# Fitting a minibinder to a NifU family protein

A phenylalanine sits in a loop of the target, a SUF system NifU family Fe-S cluster assembly protein from a Verrucomicrobiota bacterium, with lysines and an arginine close by. A 63-residue minibinder lays its first helix across this ring, while its C-terminal part meets the target's N-terminal helix. The structures and binding effects described here may be plausible, but all are computed and none is measured.

Target sequence: MMDIDELYQSIILDHSKRPRNFGELPPPATKGEGYNPACGDEVTVFVKEAPDHTVEQIRFTGQACAICMASTSLMTTQVKGKTVADALKLKESFVQFLTTEAEPPKGLGNLLALSGVKKFPQRLKCATLGWHAFSEALKNARD

Starting binder: MSEEFEEFMRLFIYLSDRRMRLRREGLSPEERKKLEREIKELIRELMRFLERFGLYRFFYYFQ

Backbone model:
Amino acid sequence: MMDIDELYQSIILDHSKRPRNFGELPPPATKGEGYNPACGDEVTVFVKEAPDHTVEQIRFTGQACAICMASTSLMTTQVKGKTVADALKLKESFVQFLTTEAEPPKGLGNLLALSGVKKFPQRLKCATLGWHAFSEALKNARD
Amino acid sequence: MSEEFEEFMRLFIYLSDRRMRLRREGLSPEERKKLEREIKELIRELMRFLERFGLYRFFYYFQ
């Protein structure tokens, strides 16, 4: 049986090496960009909403550190099929999880693999950059 | 978070940082060789870490 730390290590390695949903989406998908000058991370997230405001399709591109790659890959797997409202709540829960000492909120799923980032505060921006690009893509869809 | 997971995260971050530095312009051949050697050493450390905890199926990350 794999203990939880071993599972988290495996998830991080897997999502950094084999990112899910990597690539672009053509219009009518919108995009949002994230850039972290401290480490040089650069990501673009592409989102297509269904008429019922669910995340119908999501993909991303970029050149980024392994934390950013893994976090963005995990994000795409977690938000696909959710309503935009629920996806943004998940973003809030994830950021709160990384930035506080509180118990992890329910519903984070495999995002809990990034718990180690709590010990490396300078990497918090790496872990959240894809989520901010996702939010920007959603804002751009409404503009 | 266990001490082992924290050590994994540190090594993983260090490896990632070196790989990002190799992508930057302005590296001398000496700097590039030094980074490549450091990357090989960090990969070996991570592989021994994964071996110690039985995570052999993720060795592909380093191949």

## The binder's ends and edges

Binder M1 rests on target G116 and K119, while R57, in helix 3, only grazes target M2. What do M1V and R57H do?

The mutant ranks about level with the starting design, which stays. V1 keeps those contacts and adds target S115, and H57 still only grazes M2. Both positions seem peripheral enough to accept a shorter side chain.

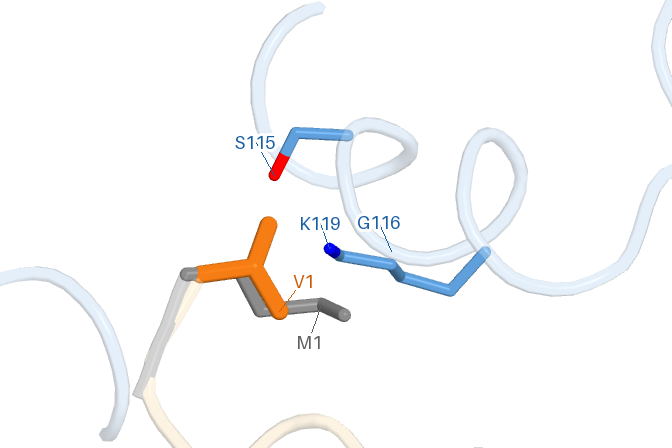
M1V beside target S115, G116 and K119, with the old side chain gray, the new one orange and target residues blue. In every panel, a dashed line is a polar contact in that particular model; the text goes by what most predictions agree on, which may be fewer bonds.

Binder F5, in helix 1, lies against target D5, Y8, Q9, I12 and G116. What if M1V is paired with F5M?

Predicted affinity is higher, and both mutations are kept. M5 touches just target Y8 and Q9, and V1 adds K118. Nearby, binder F8 gains target I12, while binder M9 trades I12 for I67. A flexible methionine may let the helix settle differently. Since M1V made little difference before, F5M is the likelier cause, though it is not tested alone.

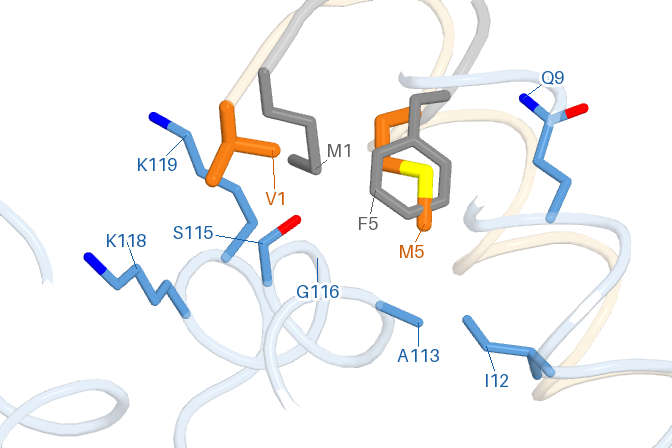
F5M and M1V with target Q9, I12, G116, K118 and K119.

Binder R24, in a loop, hydrogen-bonds to the backbone of target C39, and F53, in helix 2, leans on target E6. How do R24K and F53H fare together with R57H?

This mutant ranks better and becomes the best design so far. K24 has no lasting contact, H53 stays on target E6, and H57 brushes M2. Histidine may suit an acidic neighbor better than phenylalanine does, but the contacts offer no clear explanation.

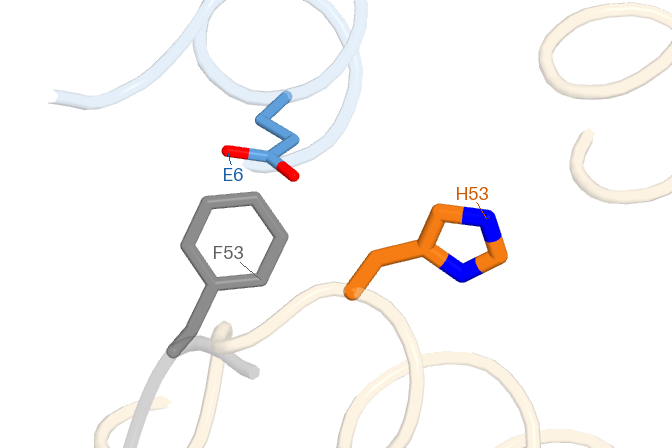
F53H beside target E6, with the old binder laid onto the new pose.

## Where helices 1 and 3 meet the target

Binder I13, in helix 1, sits among target I67, F120 and R123. Binder F58, in helix 3, covers target S10 and L13. What follows from I13F and F58L?

The pair is predicted to be tolerated, without a gain, and is not kept. Both new residues retain the old partners. Elsewhere, binder E4 gains a hydrogen bond to target Q9 but approaches acidic D3, and binder F12 loses target S16. Position 13 apparently has room for a larger hydrophobic group.

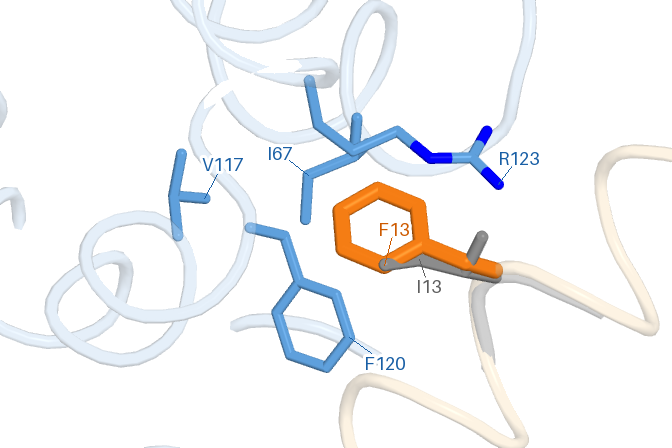
I13F among target I67, V117, F120 and R123.

Binder E4, in helix 1, holds its negative charge near target D5. What happens when F58L comes with E4Q instead?

The result is higher predicted affinity, and both mutations carry forward. Q4 skims target D3, D5 and Q9, and L58 keeps S10 and L13. Binder Y60 gains a hydrogen bond to target R18 and binder Y61 meets target D14, though binder F49 and L50 lose contact. Relief of charge repulsion is a reasonable explanation, but the leucine may contribute too.

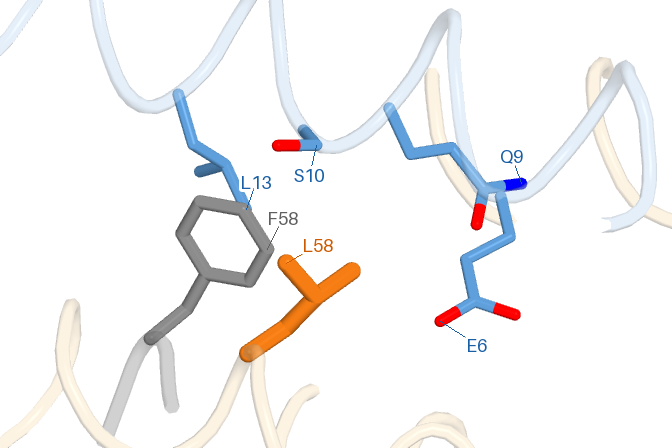
F58L with target E6, Q9, S10 and L13.

Binder M9 touches target I67, G116 and F120, a helical turn from binder I13, and F62 in helix 3 touches target L13. How does a mutant with M9Q, I13A and F62I rank?

It ranks far worse and is dropped. No reliable bound arrangement emerges, so new contacts cannot be read. A polar residue at 9 and a small one at 13 probably remove hydrophobic cover from target I67 and F120, although the three effects cannot be separated.

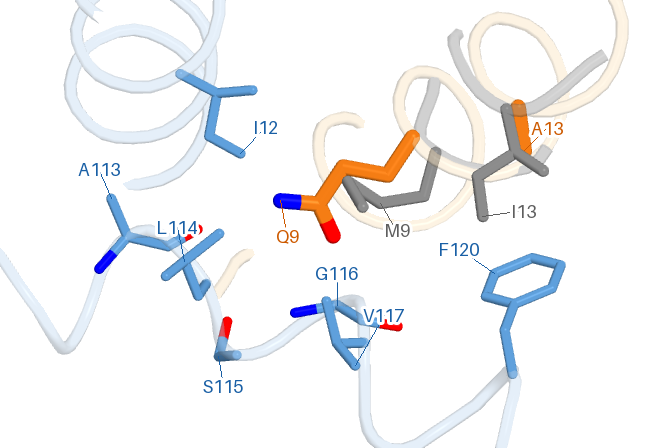
M9Q and I13A laid onto the earlier design's pose, near target I12, G116, V117 and F120.

Binder Q4 is in light contact with target D3, D5 and Q9, and binder F62 rests on target L13. What is the effect of Q4R with F62L?

Predicted affinity is essentially unchanged, so neither is adopted. R4 forms salt bridges with target D3 and D5, while L62 hardly reaches L13. Exposed salt bridges often add little because water competes for the charges, or a gain here may be offset by looser packing at 62.

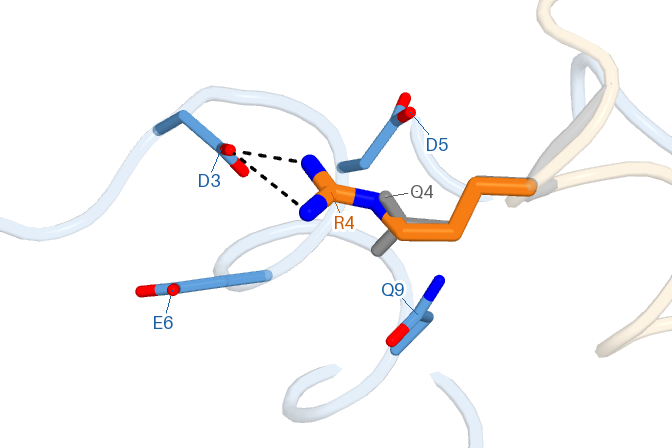
Q4R near target D3, D5, E6 and Q9.

Binder R23, at the end of helix 1, hydrogen-bonds to the backbone of target A64. What about R23F, with F62M at the contact with target L13?

Again the ranking hardly moves, and the best design so far stands. F23 lies on target Q63, and M62 keeps L13. New packing may compensate for the lost hydrogen bond.

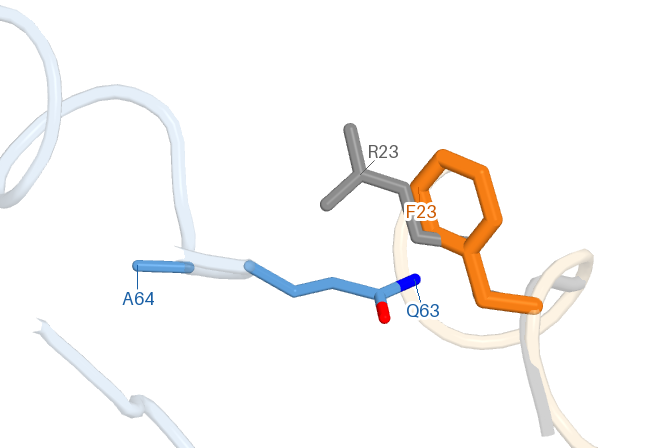
R23F beside target Q63 and A64.

## The target-facing side of helix 1

Binder E6 lies along target K119 and F120, and binder I13 contacts I67, F120 and R123. What comes of shortening each by one carbon, with E6D and I13V?

Predicted affinity is much lower, and the mutant is set aside. D6 forms a salt bridge with target K119 but leaves F120, V13 no longer reaches I67, and binder V1 loses its hold on the target loop. Reach seems to matter here, though either mutation could be responsible.

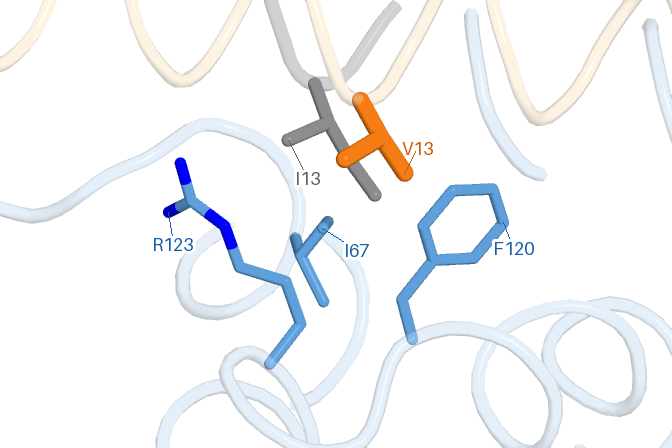
I13V with target I67, F120 and R123.

Binder V1 touches target G116, K118 and K119. Binder F12 spans target I12, L13, S16, A66 and I67, and binder D17 forms a salt bridge with target R123. What do V1S, F12V and D17Q do together?

They are predicted to be severely damaging and are not kept. The binder cannot be placed with confidence. Valine presumably underfills the space the ring occupied, and neutral glutamine cannot form the salt bridge, but each mutation's share is unknown.

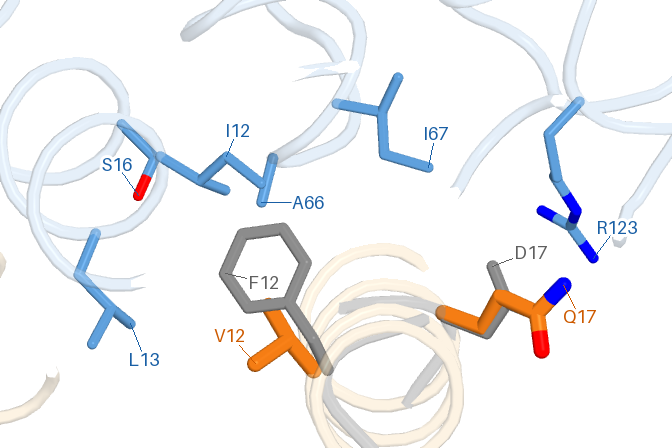
F12V and D17Q laid onto the earlier design's pose, with target I12, L13, S16, A66, I67 and R123.

Binder R10 lies against target F120. How does R10K fare when combined with F12Q, at the position spanning target L13 and I67?

The mutant ranks much worse and is discarded. K10 still meets F120, but Q12 only brushes L13 and A66, and binder R19 comes near the like charge of target K17. Losing the aromatic ring from a largely hydrophobic patch is the likelier cause.

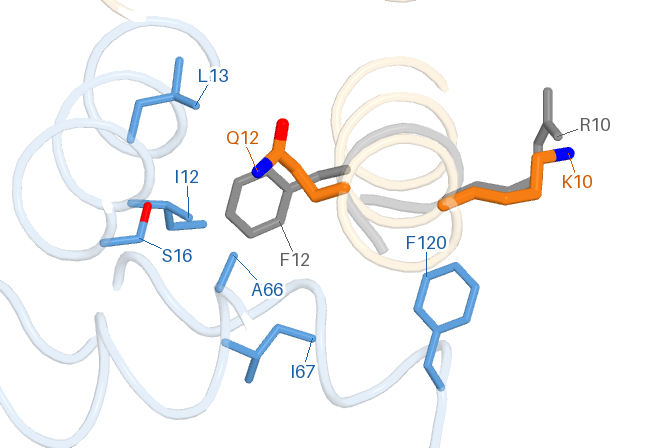
F12Q and R10K with target I12, L13, A66, I67 and F120.

And if R10K is paired with I13Q, at the position facing target I67, F120 and R123?

Predicted affinity is far lower, so the best design so far is unchanged. No trustworthy pose is found. Glutamine has length but a polar tip, which suggests that position 13 needs hydrophobic character as well as size. A cost from R10K cannot be excluded.

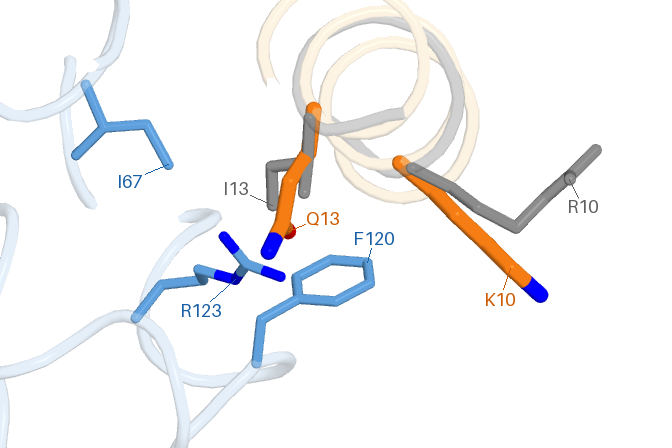
I13Q and R10K laid onto the earlier design's pose, with target I67, F120 and R123.

## Helix 2 and the turn into helix 3

Binder L46 and L50, in helix 2, make no lasting contact with the target. What is expected of L46F and L50M?

The pair is predicted to be advantageous and is carried forward. Neither new residue steadily touches the target, yet binder H57 gains a backbone hydrogen bond to target E6, binder L58 reaches Q9, and binder M5 takes over G116 from V1. Binder Y61 loses a hydrogen bond to target D14. The benefit is probably indirect, perhaps from repacking between the binder's helices.

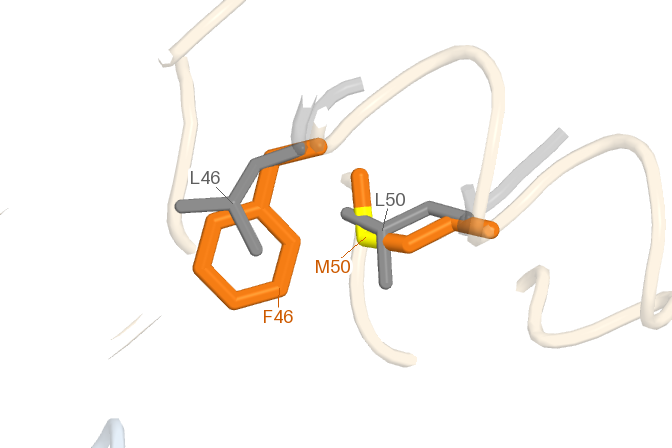
L46F and L50M in the binder, with no target residue close enough to draw.

Binder L55, in the loop before helix 3, rests on target E6, and binder Y60 hydrogen-bonds to target R18. Where do L55T and Y60W leave the design?

It ranks far worse, and both are rejected. Neither T55 nor W60 holds a contact, the binder shifts, and the backbone bond from H57 to target E6 disappears. Threonine may be too small and polar to seat the loop, and tryptophan lacks the tyrosine hydroxyl that probably engages R18.

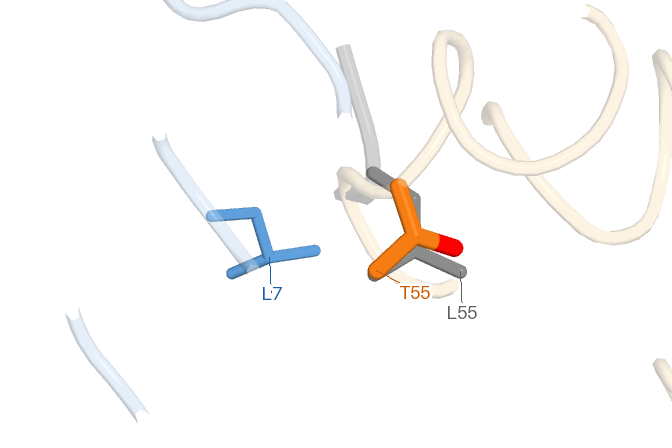
L55T near target L7, with the old binder laid onto the new pose.

Binder L58 now touches target E6, Q9, S10 and L13, sharing E6 with binder L55. What do L55F and L58I bring?

Much lower predicted affinity follows, so both leucines stay. F55 touches target E6 and S10, while I58 keeps only S10 and L13. The H57 backbone bond and the Y60 bond to target R18 are lost. Both replacements are hydrophobic, so shape is the likely problem: a bulkier ring or a branch nearer the backbone may unseat helix 3.

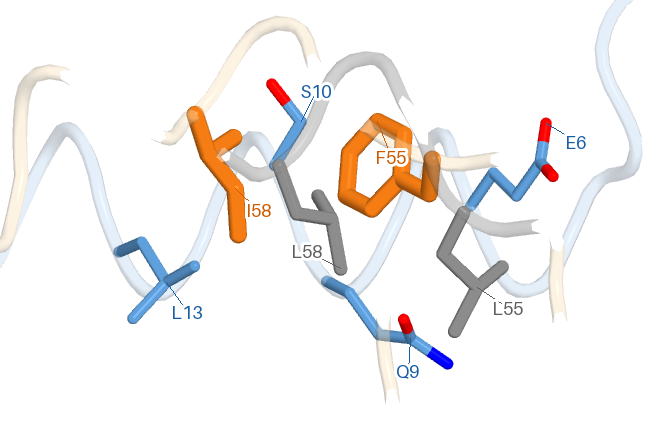
L58I and L55F with target E6, Q9, S10 and L13.

With binder I13 on target I67, F120 and R123, and binder L55 on target E6, what results from I13G and L55T?

The combination is predicted to be highly damaging and is dropped. It yields no dependable pose. Glycine removes the side chain and tends to destabilize helices, and L55T may add a cost of its own.

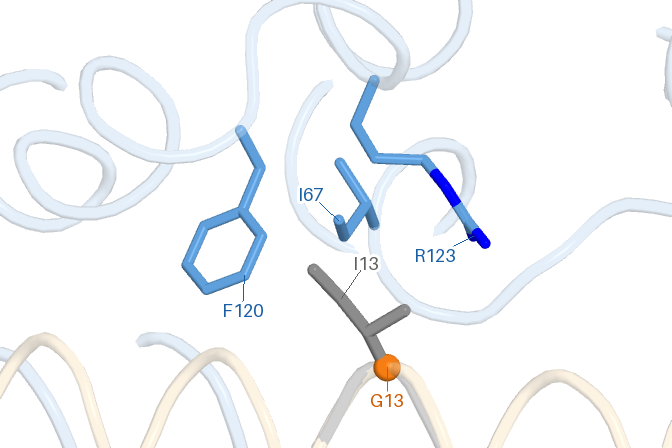
I13G laid onto the earlier design's pose, with target I67, F120 and R123.

## The whole interface

The best design overall is the one that adds L46F and L50M to M1V, E4Q, F5M, R24K, F53H, R57H and F58L. It ranks far better than the start, and its interface is predicted with confidence.

Final binder: VSEQMEEFMRLFIYLSDRRMRLRKEGLSPEERKKLEREIKELIREFMRFMERHGLYHLFYYFQ

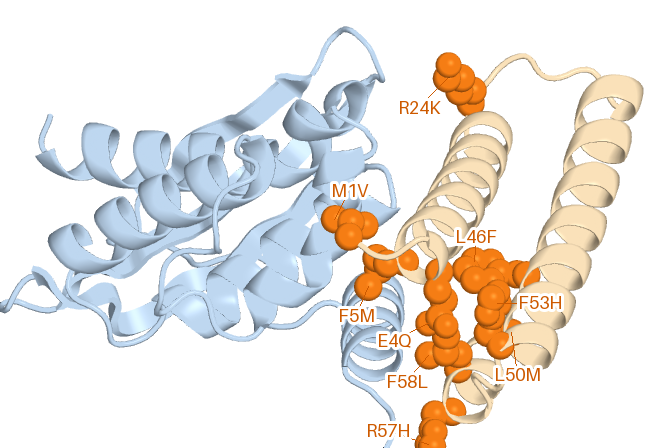
The final complex, with the target pale blue, the binder pale orange and side chains that differ from the start as orange spheres.

The predictions favor a hydrophobic face on helix 1, with binder F12 across target I12, L13, A66 and I67, and binder M9 and I13 against I67 and F120. Position 13 appears to need a sizeable nonpolar side chain, isoleucine or phenylalanine. Around this center, the favored design keeps binder E6 along target K119 and F120, pairs binder D17 with target R123, and has a flexible M5 and no negative charge at position 4.

Along the target's N-terminal region, the predictions favor binder leucines at 55 and 58 and Y60 bonded to target R18, with binder F46 and M50 behind the interface. Binder positions 23 and 62 allow some variety. Because every mutant carries several mutations, these preferences are inferences. They argue against small or polar residues at 9, 12 and 13, against reshaping the leucine pair, and against giving up packing for an exposed salt bridge.